Minibinder edits against a bacterial HPt domain-containing protein

The target was an HPt domain-containing protein from bacteria.

Target sequence: MSDTLSVLDQNLAIQVVSGNKKLADDLLVMLIKELPEYTQDIQEELQNNNREELRKIIHKLHGGLRYVGAPALMDIVSRTDIELFELSDEQLKLNITRIYQEIDRLIKEEKYSKTQS

Starting binder sequence: MSRRRRRALSPEDEELNEALVELLAEQLEEIIEQISDPFERLFLKEVIKQARNFSNKLLLQILSVLIKGRASGASKSEVIYKILKVIQRDFQQ

The predicted pose of the binder on its target:
């Protein structure tokens, strides 16, 4: 499967900010600090069957991902954002499970990259 | 190549660059005052900081995105993302 997107793409992150590596790192750290709250908010609105509020949360997460190099998380978040109102309940839960998985992978990968620096 | 520096630095090109940088900074600062998203704000602040390093071609491309966005009623978030794409493409070249 050639669709195995990278968890973290440092070249992509740097391109977003015109070569400013310090800012690219700061934006990634800023996003990662927000991810636990996103997870909590997504779970709450999913349990409440509130697709309107869930869409707002997913859309905001999608927006933040534009500024970092996280292709794997971006892929599932962007597709979920676009398709939010067309997905069945079962399909939505599958997408959100994948979002949780990719969030966890990104947090772990960023932590690993810090220890390599 | 003893004449490169004298003729390569046209006063008109330098004056245009300064005007475009000032105009872009004014336009982006107005947007920054109207948005709350910290990623968008940090990105736009970096664009303002880097503007004096941008070519006149790139500055005109960014300003074109702003003008077209206003004319079409595009959201600020979409306009900012288009600016990001223009800069990203320029960096790749």
């Amino acid at each position: 499967m050639s669709d195995t997107l990278s968890v973290l793409d440092q070249n992509l992150a740097i391109q977003v900010v015109s070569g400013n590596k310090k800012l690219a790192d700061d934006l990634l750290v800023m996003l990662i600090k927000e991810l636990p709250e996103y997870t909590q908010d997504i779970q709450e609105e999913l349990q409440n069957n509130n697709r309107e509020e869930l869409r707002k949360i997913i859309h905001k997460l999608h927006g933040g991902l534009r500024y970092v190099g996280a292709p794997a998380l971006m892929d599932i978040v962007s597709r979920t954002d676009i398709e939010l109102f067309e997905l069945s309940d079962e399909q939505l839960k599958l997408n959100i499970t994948r979002i949780y998985q990719e969030i966890d992978r990104l947090i772990k990968e960023e932590k690993y990259s810090k220890t390599q620096s | 190549m003893s004449r490169r520096r004298r003729r390569a630095l046209s006063p008109e090109d330098e004056e245009l660059n300064e005007a475009l940088v000032e105009l872009l900074a004014e336009q982006l600062e107005e947007i920054i005052e109207q948005i709350s998203d910290p990623f968008e704000r940090l990105f736009l602040k970096e664009v303002i900081k880097q503007a004096r390093n941008f070519s006149n071609k790139l500055l005109l491309q960014i300003l074109s995105v702003l003008i077209k966005g206003r004319a079409s009623g595009a959201s600020k978030s979409e306009v900012i993302y288009k600016i990001l794409k223009v800069i990203q493409r320029d960096f790749q070249q």

All structures and outcomes here were computed, and none was measured in an assay.

Candidate 1. Y81K, Q88R and F91R were predicted to reduce affinity greatly compared with the reference (the best design so far, here the starting binder). On binder helix 4, Y81 had packed against target R66, Q88 had grazed target L12, Q15 and V16, and F91 had rested on target Q15, S18 and G19. The edited binder had no reliable pose. Losing two aromatic rings while adding positive charges, one beside target R66, may have been responsible.

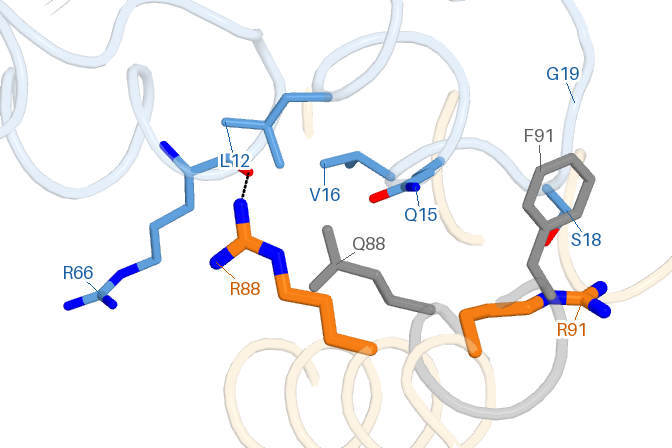
Binder edits F91R and Q88R near target L12, Q15, V16, S18, G19 and R66, with old side chains in gray, new ones in orange and target residues in blue. Dashes in these pictures mark polar contacts in a single prediction; the description keeps to bonds found in a majority of the models.

Candidate 2. With P38A, F43L and Q88R, predicted binding was severely compromised. On binder helix 2, P38 had touched target M30 and F43 had packed against target Y67, but the model could no longer place the binder with confidence. Leucine gave up a ring next to the tyrosine, and arginine put a charge near target L12 and V16. Either could have hurt, though neither was tested alone.

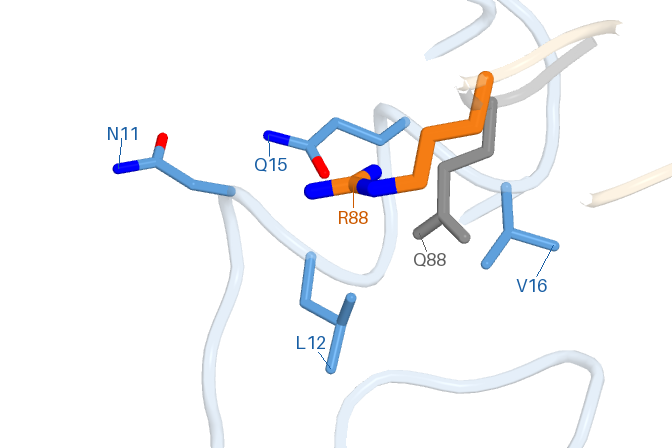
Binder edit Q88R, overlaid on the earlier pose, with target N11, L12, Q15 and V16.

Candidate 3. L42I, L60I and L84V gave a large predicted improvement and became the reference. On binder helix 2, I42 kept the leucine's contacts with target L27 and M30 and also reached L23. V84 on helix 4 still packed against target V16 and Y67, while position 60 on helix 3 had no steady target contact before or after. Elsewhere, binder F43 gained target V16, binder Q50 gained target S18 and binder I80 gained target Y67, while binder P38 left target M30. The β-branched side chains may have let the helices settle more closely onto the target, but no single edit could be credited.

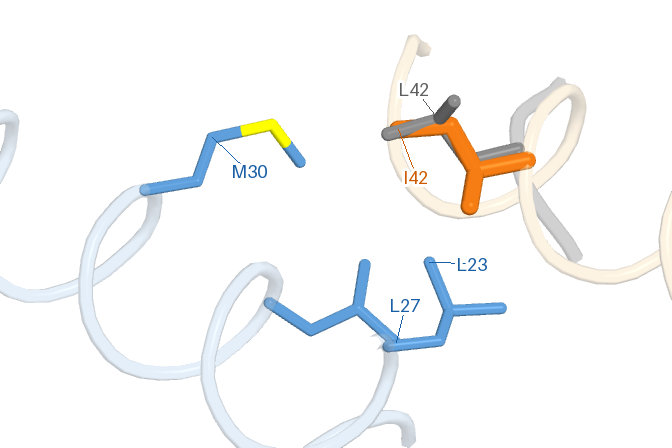
Binder edit L42I with target L23, L27 and M30.

Candidate 4. Q88V, compared with the new reference, was predicted to enhance affinity, and it was carried forward. Q88 on binder helix 4 had by then been packing against target Q15 and V16. Valine kept those contacts and added target L12. A compact nonpolar side chain probably suited this leucine and valine patch better than a flexible polar amide did.

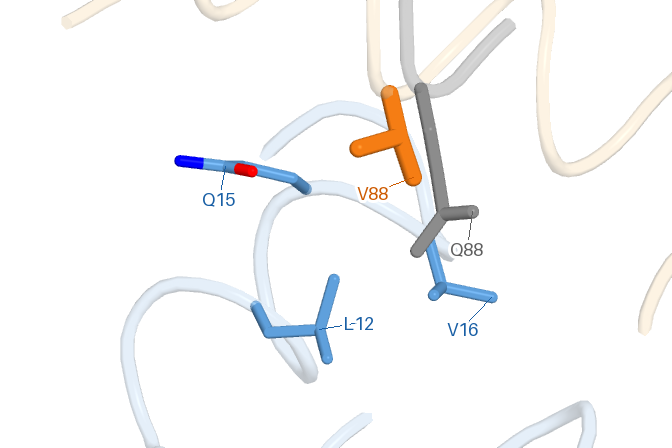
Binder edit Q88V with target L12, Q15 and V16.

Candidate 5. If K49R, S77E and Q92R were made, binding would probably be much weaker, according to the model. On binder helix 4, S77 had formed a backbone hydrogen bond to target R66, and Q92 a hydrogen bond to target Q15. K49 on helix 2 had made no steady contact. No dependable pose remained. Glutamate might seem a good partner for R66, but a longer side chain could have crowded the close backbone approach, and the edit at 92 may have cost the other bond.

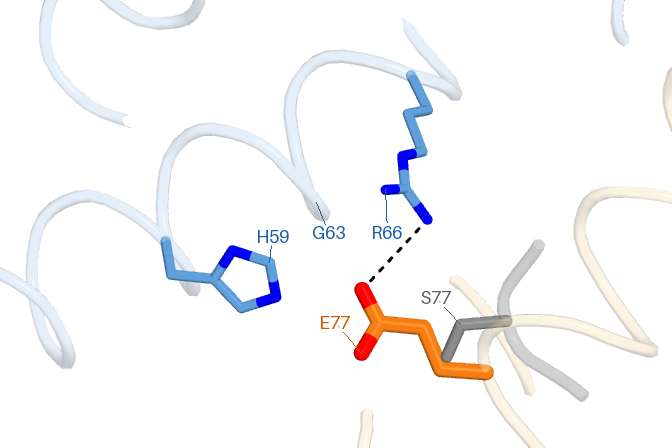
Binder edit S77E with target H59, G63 and R66.

Candidate 6. D37N, Y81A and F91Y were a predicted regression from the reference. Binder loop position 37 had no steady target contact in either form. On helix 4, A81 still touched target R66, and Y91 kept the contacts with target Q15, S18 and G19. However, the salt bridge from binder E78 to target R66 disappeared. One possible reading was that the ring of Y81 had helped hold the arginine in place for it.

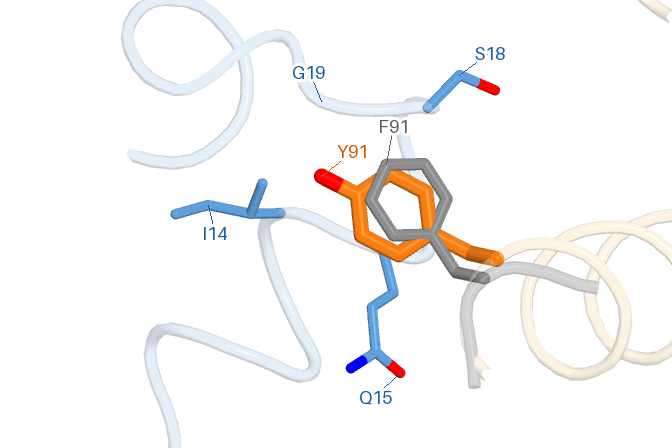
Binder edit F91Y with target I14, Q15, S18 and G19.

Candidate 7. F39L, F54E and I80F were predicted to reduce affinity sharply. F39 on binder helix 2 had filled a site lined by target L27, M30, L31, E34, G64 and Y67. Binder F54, in a loop, had lain against target S18, and I80 on helix 4 against target Y67. The variant had no trustworthy pose. Leucine may have underfilled the F39 site, while the other edits put a charge in place of a ring and added bulk beside Y67.

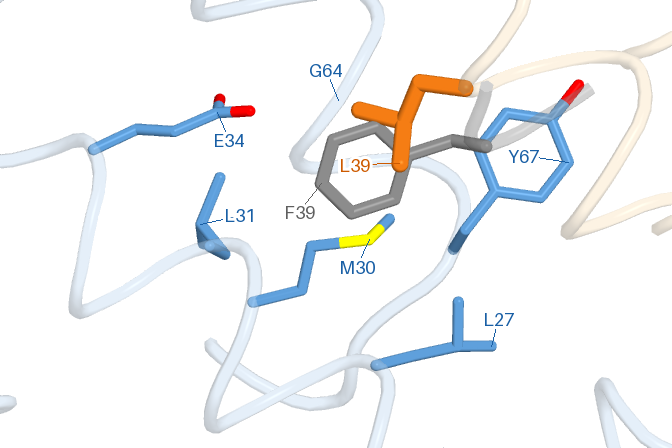
Binder edit F39L, overlaid on the earlier pose, with target L27, M30, L31, E34, G64 and Y67.

Candidate 8. With F39Y, I42F and Y81V, binding was expected to be badly compromised. Binder F39 and I42 had shared target L27 and M30, and binder Y81 had covered target R66. The model did not settle on a binding mode. A hydroxyl at 39 and a ring at 42 may together have overfilled the hydrophobic patch, although the edit at 81 could also have contributed.

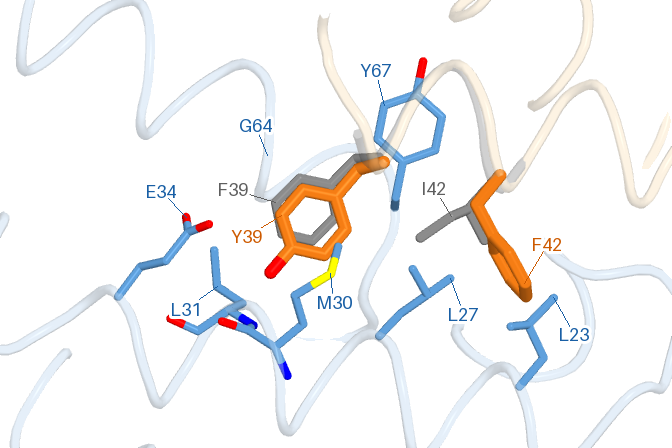
Binder edits F39Y and I42F, overlaid on the earlier pose, with target L23, L27, M30, L31, E34, G64 and Y67.

Candidate 9. F91Y alone gave essentially no predicted change, and the reference kept F91. Tyrosine on binder helix 4 packed against target Q15, S18 and G19 just as phenylalanine had. This fairly polar edge of the site apparently had room for a hydroxyl without rewarding it. The result suggested that the loss in candidate 6 came from Y81A, D37N or the combination.

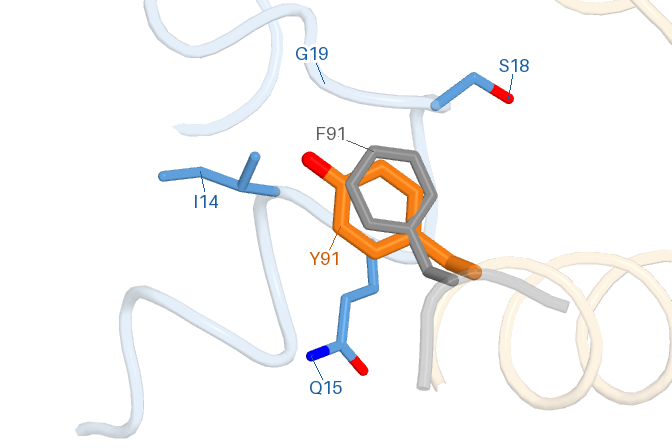
Binder edit F91Y with target I14, Q15, S18 and G19.

Candidate 10. F39K, E40D and E78N, compared with the reference, were predicted to lower affinity by a wide margin. Binder F39 had occupied its largely nonpolar site, neighboring E40 had packed against target Y67, and E78 on helix 4 had paired with target R66. The binder's placement became uncertain. Burying a lysine among leucines and methionine was probably costly even with target E34 nearby. Aspartate also had less reach, and asparagine could not form a salt bridge.

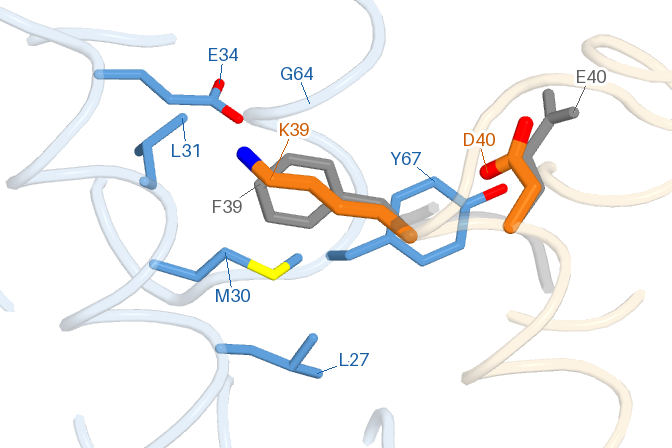
Binder edits F39K and E40D, overlaid on the earlier pose, with target L27, M30, L31, E34, G64 and Y67.

Candidate 11. If I87V were made, the model indicated, binding would probably be much poorer. Both isoleucine and valine at this position on binder helix 4 only brushed target Q15, V16 and S18, and the one contact lost was between binder Q50 and target S18. The contacts did not explain so large a drop. The extra carbon of isoleucine may have supported packing between the binder's own helices.

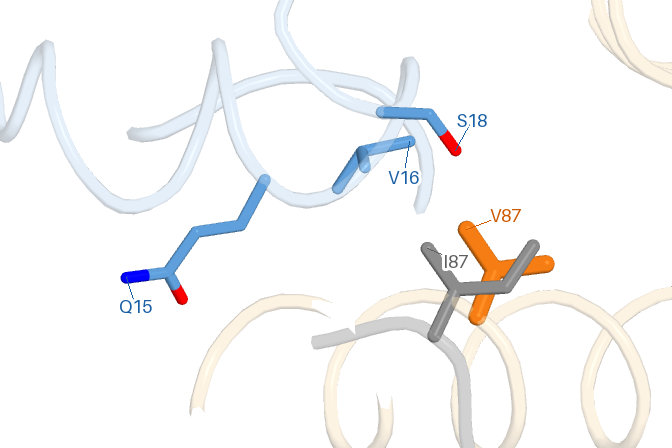
Binder edit I87V with target Q15, V16 and S18.

Candidate 12. F43I, Q50S and I80W were a large predicted regression. Binder F43 had bridged target V16 and Y67, binder Q50 had reached target S18, and binder I80 had also pressed on target Y67. No convincing pose was found. Shrinking one neighbor of Y67 while greatly enlarging another probably spoiled the fit around its ring, and serine may have been too short to reach S18.

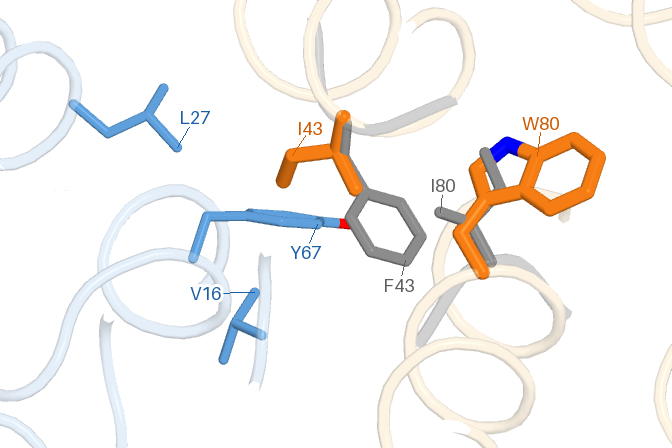
Binder edits F43I and I80W, overlaid on the earlier pose, with target V16, L27 and Y67.

Candidate 13. F39L, E40V and V84G were predicted to weaken affinity greatly. Binder F39, E40 and V84 had all touched target Y67, with V84 also meeting target V16. The edited binder could not be positioned reliably. Every replacement was smaller, so much of the packing around the tyrosine was likely lost, and glycine may also have loosened helix 4.

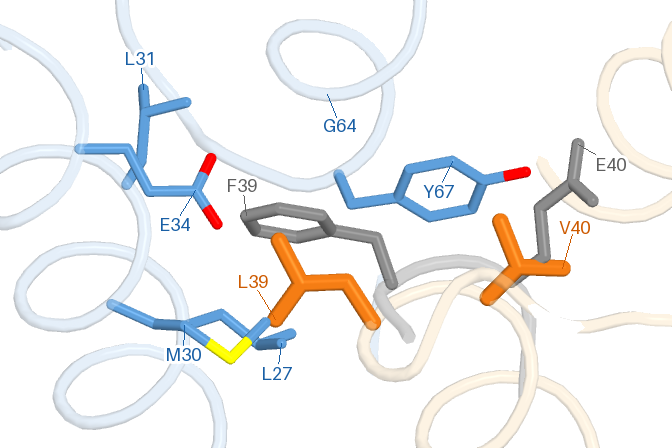
Binder edits F39L and E40V, overlaid on the earlier pose, with target L27, M30, L31, E34, G64 and Y67.

Candidate 14. With M1Q, I80Y and Y81Q, modelled binding was heavily compromised. Binder M1, at the N-terminus, had made no steady target contact, whereas I80 and Y81 had packed against target Y67 and R66 respectively. The variant's pose was unreliable. Like the phenylalanine and tryptophan tried earlier, tyrosine may have been too large for position 80, but all three came with other interface edits.

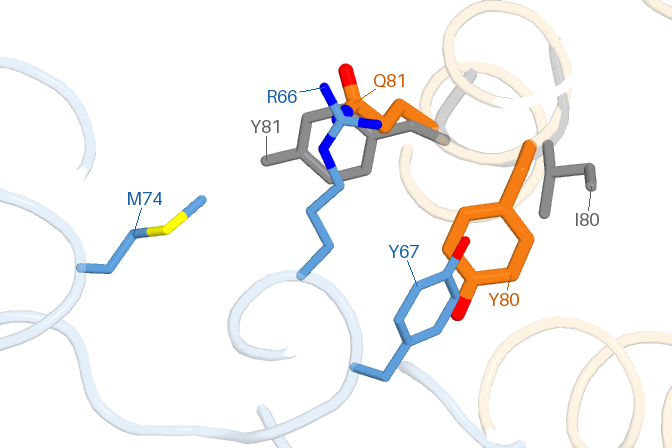
Binder edits Y81Q and I80Y, overlaid on the earlier pose, with target R66, Y67 and M74.

Candidate 15. F39K, E46N and Q50Y, all on binder helix 2, were a steep predicted step down from the reference. E46 had packed against target V17, N20 and L23 and hydrogen-bonded to N20, while Q50 had touched target S18. No clear binding mode emerged. Besides the charge again placed in the F39 site, the shorter asparagine may have fallen short of N20, and tyrosine may have crowded the target's loop.

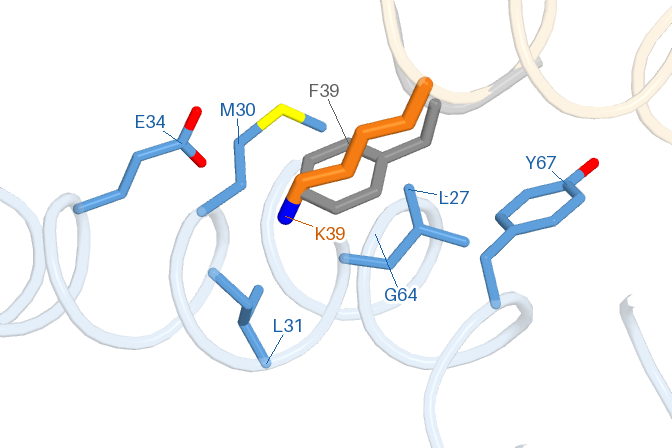
Binder edit F39K, overlaid on the earlier pose, with target L27, M30, L31, E34, G64 and Y67.

Candidate 16. F39D alone was predicted to reduce affinity drastically. The binder's ring had contacted target L27, M30, L31, E34, G64 and Y67, and with aspartate there was no credible pose. A short acidic side chain would leave the nonpolar site unfilled and could repel target E34. This isolated edit supported the view that F39 anchored the interface.

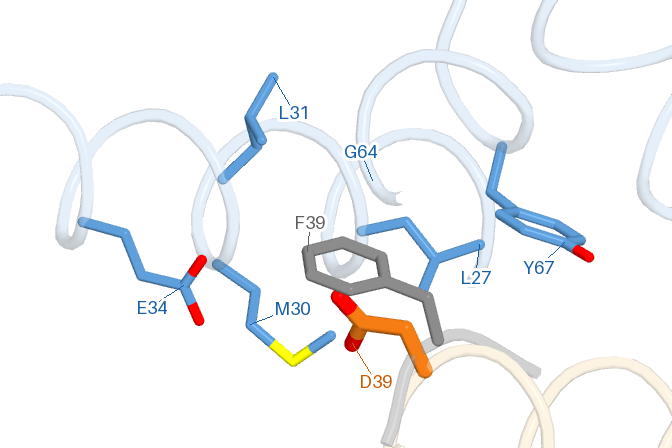
Binder edit F39D, overlaid on the earlier pose, with target L27, M30, L31, E34, G64 and Y67.

Candidate 17. If I87P were made, binding would probably be severely impaired, by the same computation. Binder I87 had only skimmed target Q15, V16 and S18, yet the proline variant could not be confidently placed. Proline lacks a backbone NH and may have distorted helix 4 between V84 and V88. Since valine had also fared badly, losing the isoleucine side chain itself may have mattered too.

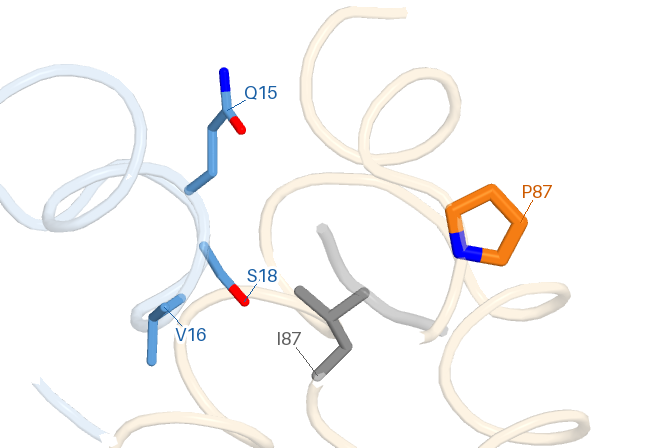
Binder edit I87P, overlaid on the earlier pose, with target Q15, V16 and S18.

The best design overall was candidate 4, which carried L42I, L60I, L84V and Q88V. It was predicted to bind far better than the starting binder, with a confidently modelled interface.

Final binder sequence: MSRRRRRALSPEDEELNEALVELLAEQLEEIIEQISDPFERIFLKEVIKQARNFSNKLLIQILSVLIKGRASGASKSEVIYKIVKVIVRDFQQ

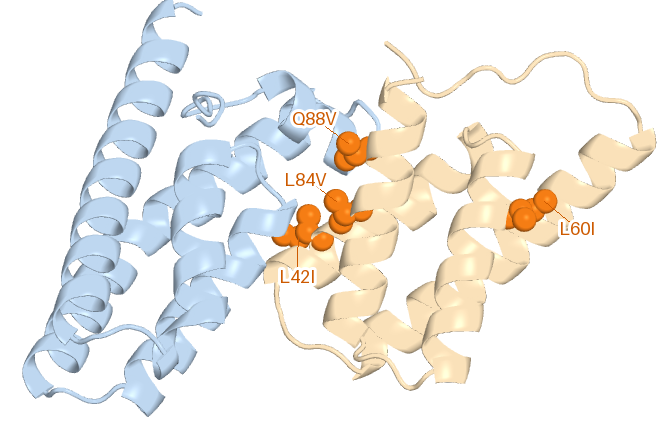
The whole final complex, with the target in pale blue, the binder in pale orange and the side chains that differ from the start as orange spheres.

The predictions favored a binder that presented closely fitted nonpolar side chains from helices 2 and 4. On helix 2, they favored phenylalanine at 39 for the site between target L27, M30, L31 and Y67, isoleucine at 42 against target L23, L27 and M30, and phenylalanine at 43 across target V16 and Y67. On helix 4, they favored compact branched residues: I80 and V84 beside target Y67, V88 on target L12 and V16, and I87 despite its light contact. Either phenylalanine or tyrosine served at 91, over target Q15, S18 and G19.

Around this core, the best model kept binder S77, E78 and Y81 on target R66, hydrogen bonds from binder E46 to target N20 and from binder Q92 to target Q15, and binder Q50 and F54 against target S18. The predictions argued most directly against aspartate at 39 and against valine or proline at 87. With less certainty, because the edits came in groups, they also disfavored other replacements of F39, aromatic rings at 42 or 80, arginine at 88, and removal of the rings at 43 or 81.